Designing a nanobody against the NrdR ATP-cone domain

The starting design is a 125-residue nanobody (VHH) that the prediction cannot place on its target with any confidence. That target is the ATP-cone domain of the transcriptional repressor NrdR from Bifidobacterium animalis subsp. lactis.

Target sequence: LLVKKRSGNVEQFDRNKVIAGVRKACQGRPIHEDDLKRLGQQVEEDLRARGVAQVPSDEVGKAILRPLKDLDEVAYLRFASVYQNFEDLED

Starting design: QVQLVESGGGVVQTGDSLMLSCTVSGHISSDYDAGWFRQTPRKQREFVAAIADFLDFVIYGNSVKGRFTVSRDNAKNMVYLRMNSLKPEDTAVYFCAVLTRPFQNLRSPETYNYWGQGTQVTVSS

Every structure and every verdict on binding here comes from computation, not from experiment. Residues are numbered sequentially along each chain, without an antibody numbering scheme. Each design is made from, and compared with, the best one so far, called the working design.

1. F57P, in CDR2, is predicted to be beneficial. With Phe57 the binder has no dependable placement, but with Pro57 it settles onto the target and the proline rests against target Phe86. Proline restricts the backbone, so it may hold CDR2 in a shape that fits this surface. The mutation enters the working design.

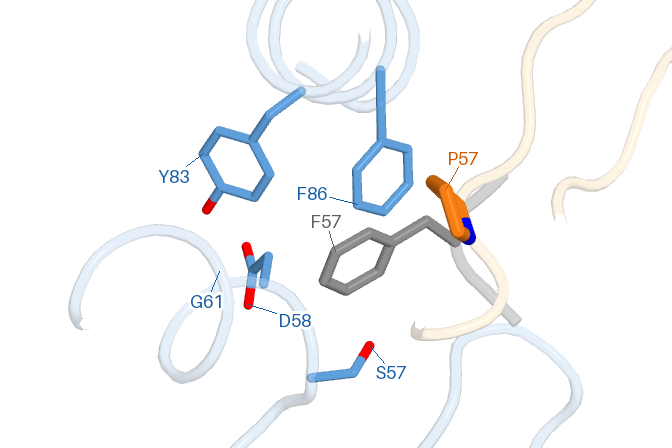
F57P is shown with the old side chain in gray, the new one in orange, and target residues including Ser57, Tyr83 and Phe86 in blue. Only one of the repeated predictions is pictured each time, with dashes for its possible hydrogen bonds; the text counts only contacts that most of the models share.

2. L55N, also in CDR2, is expected to give a much weaker binder. Binder Leu55 lies against target Val60 and makes a backbone hydrogen bond with target Ser57, whereas the Asn55 design cannot be placed reliably. Asparagine is close to leucine in size but polar, so the likely cost is the hydrophobic contact. Leu55 stays.

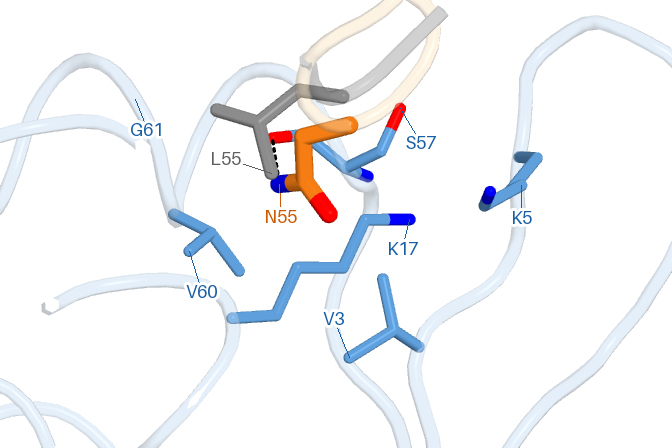
L55N is shown among target residues including Lys17, Ser57 and Val60.

3. With F54V in CDR2, the modelled interface deteriorates sharply. Binder Phe54 occupies a hydrophobic patch formed by target Val18, Gly21, Ile64 and Phe79, all in helices. With valine, no convincing complex emerges. A short side chain that branches right beside the backbone probably cannot reach far enough into the patch, and Phe54 is retained.

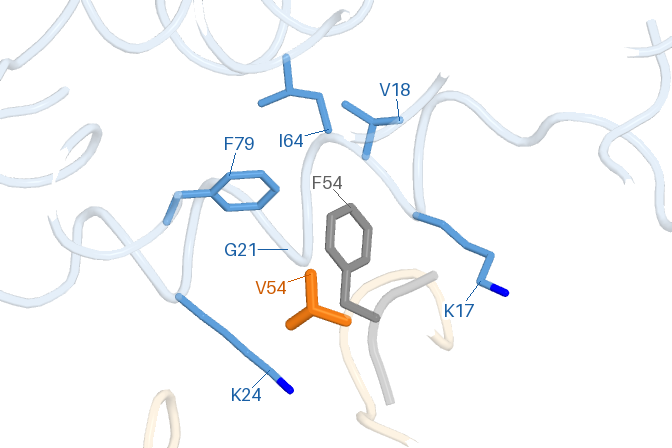
F54V is shown with target Val18, Gly21, Ile64 and Phe79.

4. V58T, in CDR2, is predicted to be neutral. Binder Val58 touches target Arg6, and the similarly shaped threonine forms a hydrogen bond with that same residue. A new hydrogen bond need not be a net gain, perhaps because both partners give up bonds to water to make it. The working design keeps Val58.

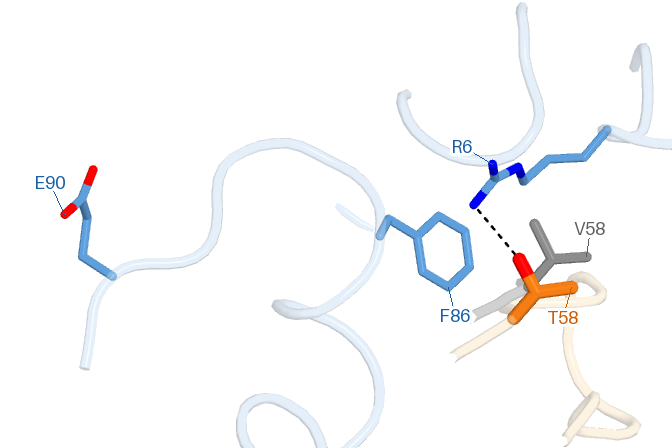
V58T appears alongside target Arg6, Phe86 and Glu90.

5. F103V, in CDR3, comes out ahead in the prediction. Binder Phe103 presses against target Lys24, Ala25, Arg78, Phe79 and Val82, while Val103 only grazes target Lys24 and Gln27. The binder also moves. Its Asp33 replaces Asp31 and Asp53 as the salt-bridge partner of target Lys24, its Phe54 reaches target Lys17, and its Leu55 settles against target Ser57, while its Val58 leaves target Arg6. Since the mutated residue itself loses contact, the benefit plausibly comes from this repositioning. Val103 is carried forward.

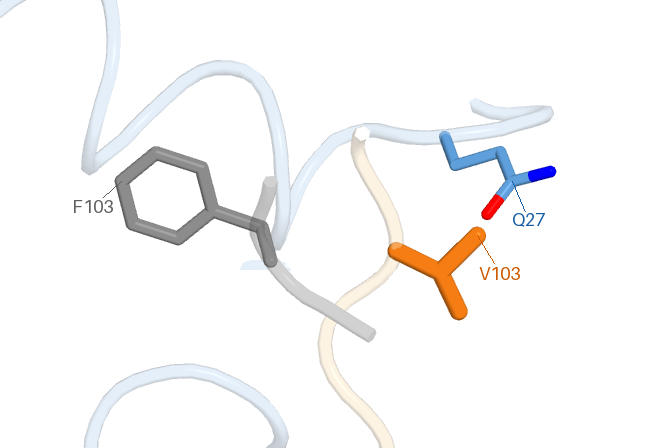
F103V is shown near target Gln27, with the old binder superimposed on the new pose.

6. L55F is predicted to be strongly deleterious. In the current pose, binder Leu55 fits among target Ser57, Val60, Tyr83 and Phe86, and with phenylalanine the placement becomes uncertain. Taken with L55N, this suggests that the site selects for shape as well as hydrophobicity, and that a rigid ring is too bulky. The mutation is dropped.

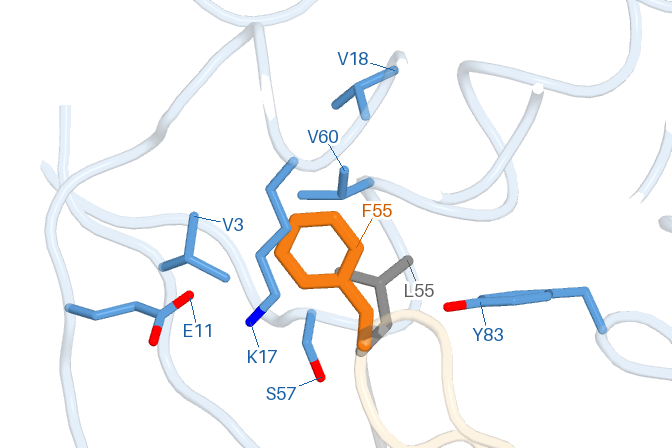
L55F is shown among target residues including Ser57, Val60 and Tyr83.

7. D56T, in CDR2, comes out far behind in the prediction. Binder Asp56 forms a salt bridge with target Lys5, and the threonine design has no well-defined position on the target. The lost charge pair may contribute, but a beta-branched residue could also strain the loop just before the binder's Pro57. This design cannot separate the two explanations, and Asp56 stays.

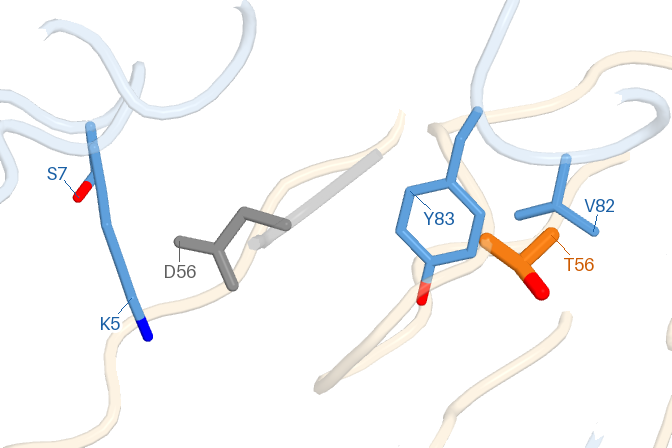
D56T is overlaid on the earlier design's pose, with target Lys5, Ser7, Val82 and Tyr83.

8. Q104G, in CDR3, is predicted to be very harmful. Binder Gln104 lies against target Lys24, Ala25 and Val82, whereas glycine makes no lasting contact. A salt bridge appears between binder Lys65 and target Glu90 but does not compensate. Removing the side chain probably costs packing and may also loosen the loop, and Gln104 is kept.

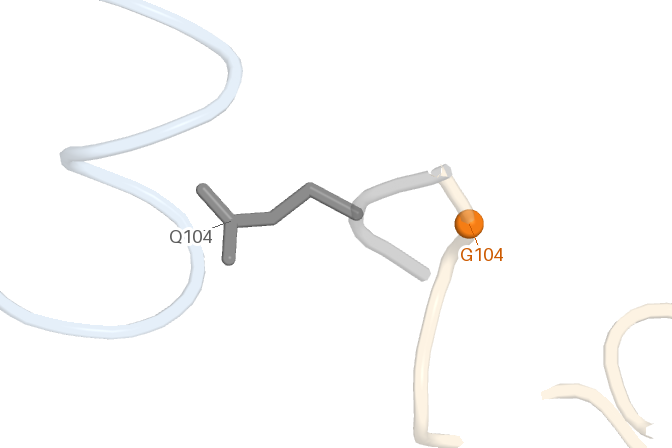
Q104G is shown with the old binder superimposed on the new pose.

9. With P102E in CDR3, the modelled interface improves. Binder Pro102 only brushes target Lys24 and Gln27. Glutamate lies along target Arg23 and Lys24 and forms a salt bridge with the arginine. An acidic side chain seems well suited to this basic stretch of helix, although freeing the backbone from proline may help too. Glu102 joins the working design.

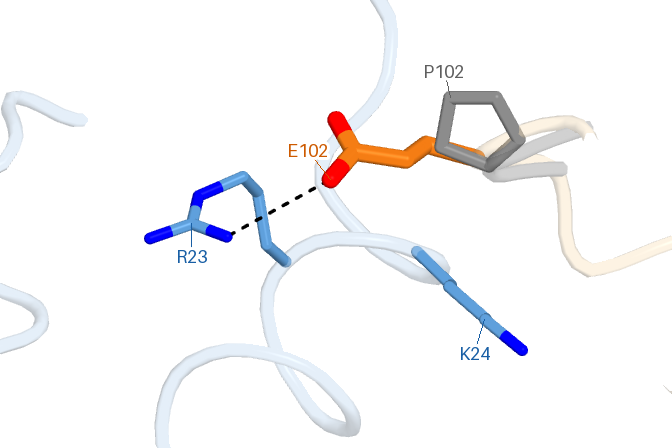
P102E is shown beside target Arg23 and Lys24.

10. N105P, in CDR3, is expected to give a weaker binder. Binder Asn105 has no consistent partner, and proline makes only a glancing contact with target Ser81. Elsewhere, binder Asp31 and Val103 gain contacts with target Lys24, and binder Glu102 with target Gln27. However, the salt bridge to target Arg23 breaks, and binder Pro57 and Gln104 both leave target Val82. Proline probably acts indirectly by reshaping the loop, and it is not adopted.

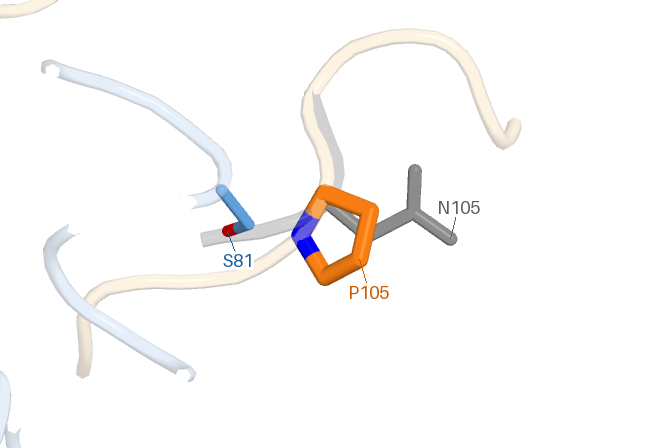
N105P is shown near target Ser81, with the old binder superimposed on the new pose.

11. V58P is predicted to be highly deleterious. Binder Val58 makes no persistent contact in the working design, yet proline here leaves the whole complex unresolved. Lost contacts therefore do not explain the result. A second proline directly after the binder's Pro57 may force CDR2 into an unsuitable shape. Val58 remains.

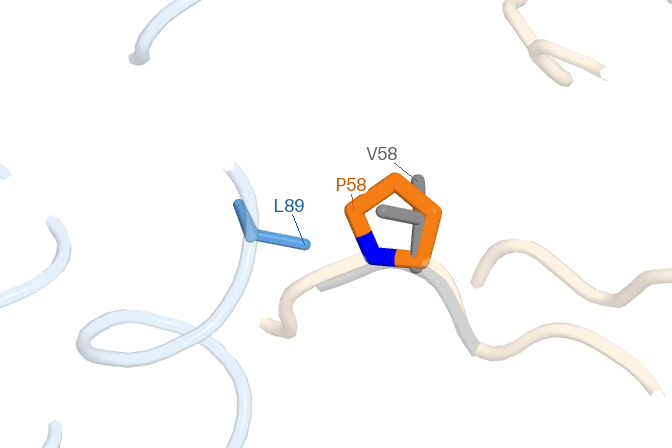
V58P is overlaid on the earlier design's pose, near target Leu89.

12. F54I/D56K/V58A/E102H comes out far behind in the prediction, with no reliable binding arrangement. In the working design, Phe54 fills the hydrophobic patch and makes a backbone hydrogen bond with target Tyr83, while binder Asp56 and Glu102 pair with target Lys5 and Arg23, respectively. The mutations put a beta-branched residue at the patch and remove both acidic groups, reversing one charge. Any of these could hurt, so none takes the blame alone. The set is discarded.

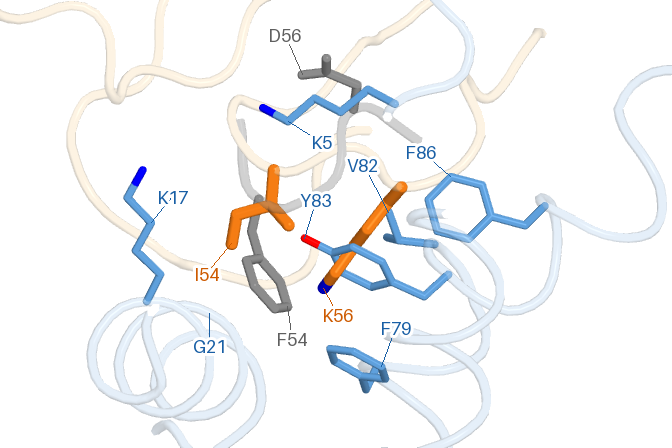
F54I and D56K are overlaid on the earlier design's pose, with target residues including Lys5, Gly21, Phe79 and Tyr83.

13. P57F, a return to the starting residue, is expected to give a far weaker binder. Binder Pro57 now sits against target Val82 and Tyr83, and restoring phenylalanine makes the placement doubtful again. The CDR3 mutations acquired since then evidently do not replace what proline supplies, whether that is loop shape or a compact fit. Pro57 stays.

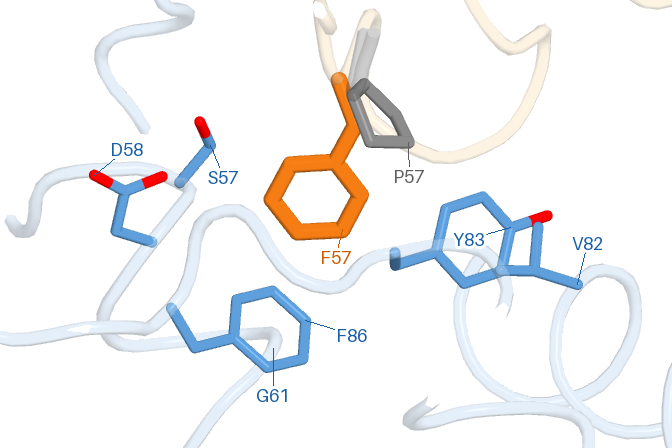
P57F is shown with target residues including Val82, Tyr83 and Phe86.

14. V58S is predicted to be harmless, but no better. Where binder Val58 has no steady partner, serine lightly touches target Arg6, and the neighboring binder Ile59 gains contact with target Val82. Valine, threonine and serine fare alike while proline does not, which suggests that the backbone matters more here than the side chain. The working design is unchanged.

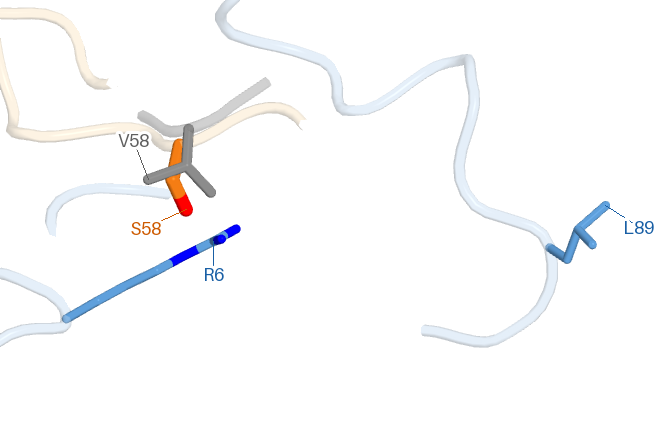
V58S appears with target Arg6 and Leu89.

15. With Q104Y, the modelled interface deteriorates. Tyrosine keeps the glutamine's contacts with target Lys24, Ala25 and Val82 and adds target Arg78, Phe79 and Tyr83. Binder Leu55 also gains a backbone hydrogen bond with target Ser57, but binder Glu102 loses its salt bridge to target Arg23. Accommodating the ring may cost more than the wider contact returns. Gln104 is retained.

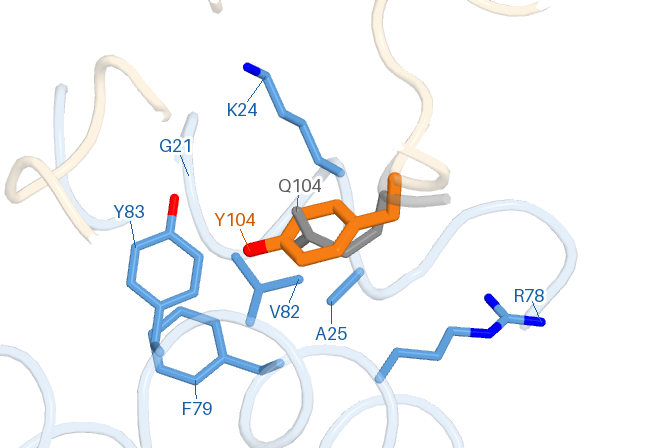
Q104Y is shown among target residues including Lys24, Ala25, Arg78, Phe79 and Val82.

16. D31N/D33N/F54Y/L55I, spanning CDR1 and CDR2, is predicted to be severely harmful. Beforehand, binder Asp33 forms a salt bridge with target Lys24, which binder Asp31 just skims, and binder Phe54 and Leu55 supply hydrophobic packing. Afterward, the binder has no trustworthy placement. Lost charge, a hydroxyl in a nonpolar patch and altered branching at position 55 are all plausible causes, but none is isolated. All four mutations are left behind.

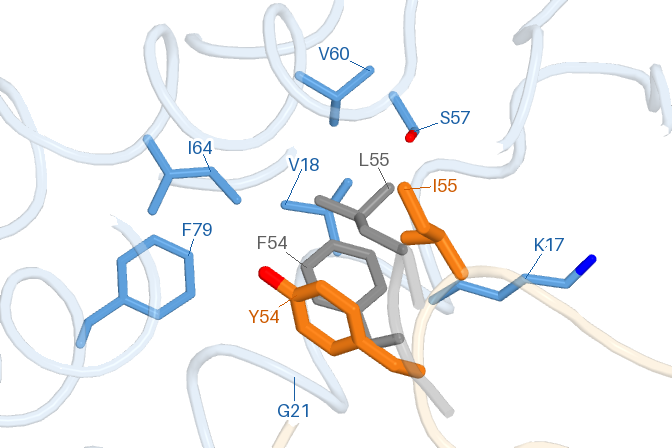
F54Y and L55I are shown with target residues including Val18, Val60, Ile64 and Phe79.

17. F54L comes out about level in the prediction. Leucine retains the contacts with target Lys17, Val18, Gly21, Phe79 and Tyr83, including the backbone hydrogen bond with the tyrosine. It no longer reaches target Ile64, while binder Asp53 gains a salt bridge with target Lys17. Set against F54V, this suggests that the patch needs hydrophobic reach more than an aromatic ring. The working design keeps Phe54.

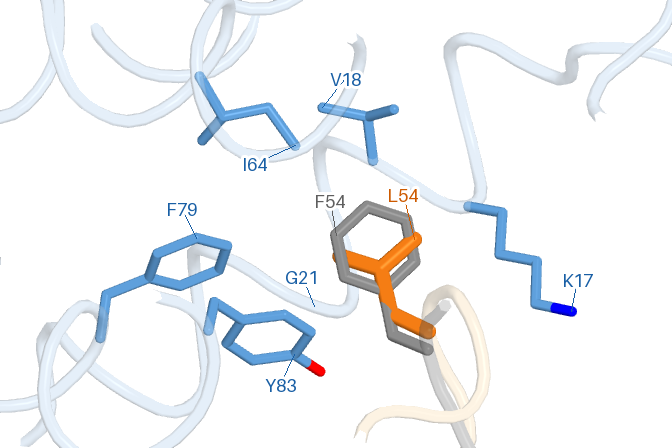
F54L is shown with target Lys17, Val18, Gly21, Ile64, Phe79 and Tyr83.

18. E102W is expected to give a much weaker binder. The glutamate's salt bridge to target Arg23 disappears, and tryptophan lies against target Lys24, Ala25, Arg78 and Val82. The binder shifts, separating its Asp33 from target Lys24 and its Gln104 from target Val82. The large ring appears to claim surface that Gln104 already covers, at the expense of existing interactions. Glu102 stays.

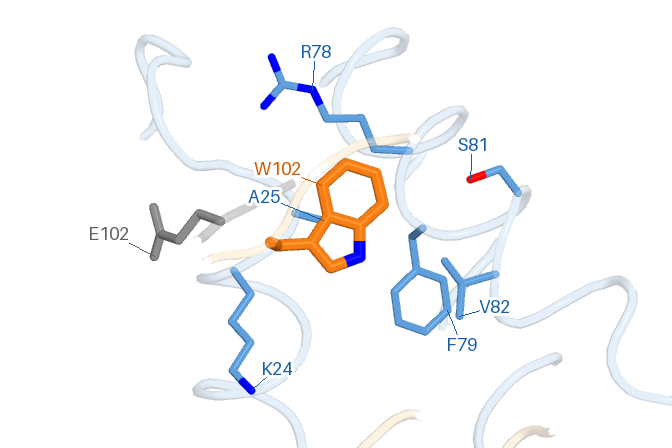
E102W is shown near target Lys24, Ala25, Arg78 and Val82, with the old binder superimposed on the new pose.

19. D56G/I59L/V103F/Q104R is expected to be a stronger binder, and the pose moves. In CDR2, Gly56 gives up the salt bridge to target Lys5, while Leu59 rests on target Val82, which isoleucine only grazes. In CDR3, Phe103 replaces the valine's faint contacts by covering target Lys24, Ala25, Arg78 and Val82, and its backbone hydrogen-bonds to that of the lysine. Binder Arg104 leaves the glutamine's site for target Gln27 and Arg78, despite bringing two positive charges close together. Binder Asp31 gains a backbone hydrogen bond with target Lys24, and binder Glu102 meets target Gln27 but loses its salt bridge to target Arg23. Phenylalanine may suit position 103 now because position 104 vacates that surface, although no single mutation can be credited. All four are carried forward.

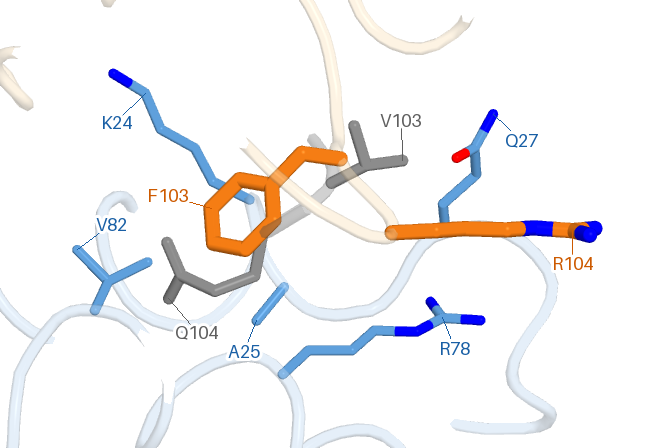
Q104R and V103F are shown with target Lys24, Ala25, Gln27, Arg78 and Val82, with the old binder superimposed on the new pose.

Design 19 is the best overall. It has a confidently modelled interface and comes out far ahead of the starting design in the prediction. Its net mutations are D56G/F57P/I59L/P102E/Q104R, since position 103 has returned to phenylalanine.

Final design: QVQLVESGGGVVQTGDSLMLSCTVSGHISSDYDAGWFRQTPRKQREFVAAIADFLGPVLYGNSVKGRFTVSRDNAKNMVYLRMNSLKPEDTAVYFCAVLTREFRNLRSPETYNYWGQGTQVTVSS

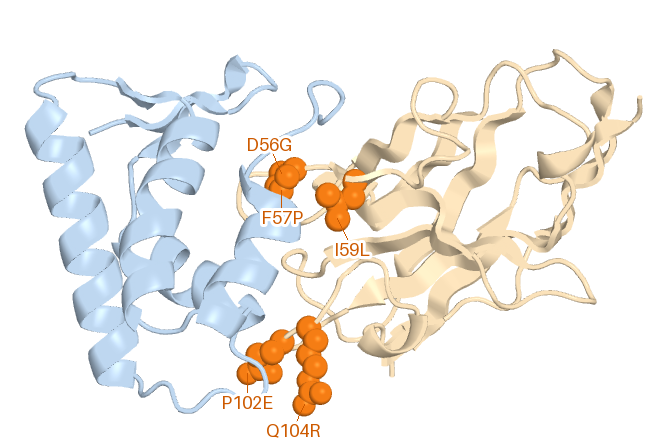
The whole final complex is shown with the target in pale blue, the binder in pale orange, and the side chains that differ from the start as orange spheres.

Against this target, the predictions favor a hydrophobic CDR2 with a closely matched shape. Binder position 54 needs a long nonpolar side chain, phenylalanine or leucine, for the patch around target Val18, Gly21 and Phe79. Leucine is preferred at position 55, against target Val60 and Tyr83, and proline at position 57, against target Val82, Tyr83 and Phe86. Binder Leu59, Phe103 and Leu106 complete the packing around target Val82, although the preference at position 103 appears to depend on its neighbors and the pose.

Beside this core, the predictions favor acidic residues facing target Lys24. Binder Asp33 forms a salt bridge with it, Asp31 makes a backbone hydrogen bond, and Glu102 lies against it, though only the glutamate is tested on its own. The salt bridges to target Lys5 and Arg23 are dispensable in the final combination. Binder position 104 does best with a long, flexible polar side chain, and position 58 accepts valine, threonine or serine.

The predictions disfavor valine at binder position 54, asparagine or phenylalanine at 55, threonine at 56, phenylalanine at 57, tryptophan at 102, and glycine or tyrosine at 104. They also disfavor proline at 58 and 105, where even a residue without steady target contact probably helps set the shape of a binding loop.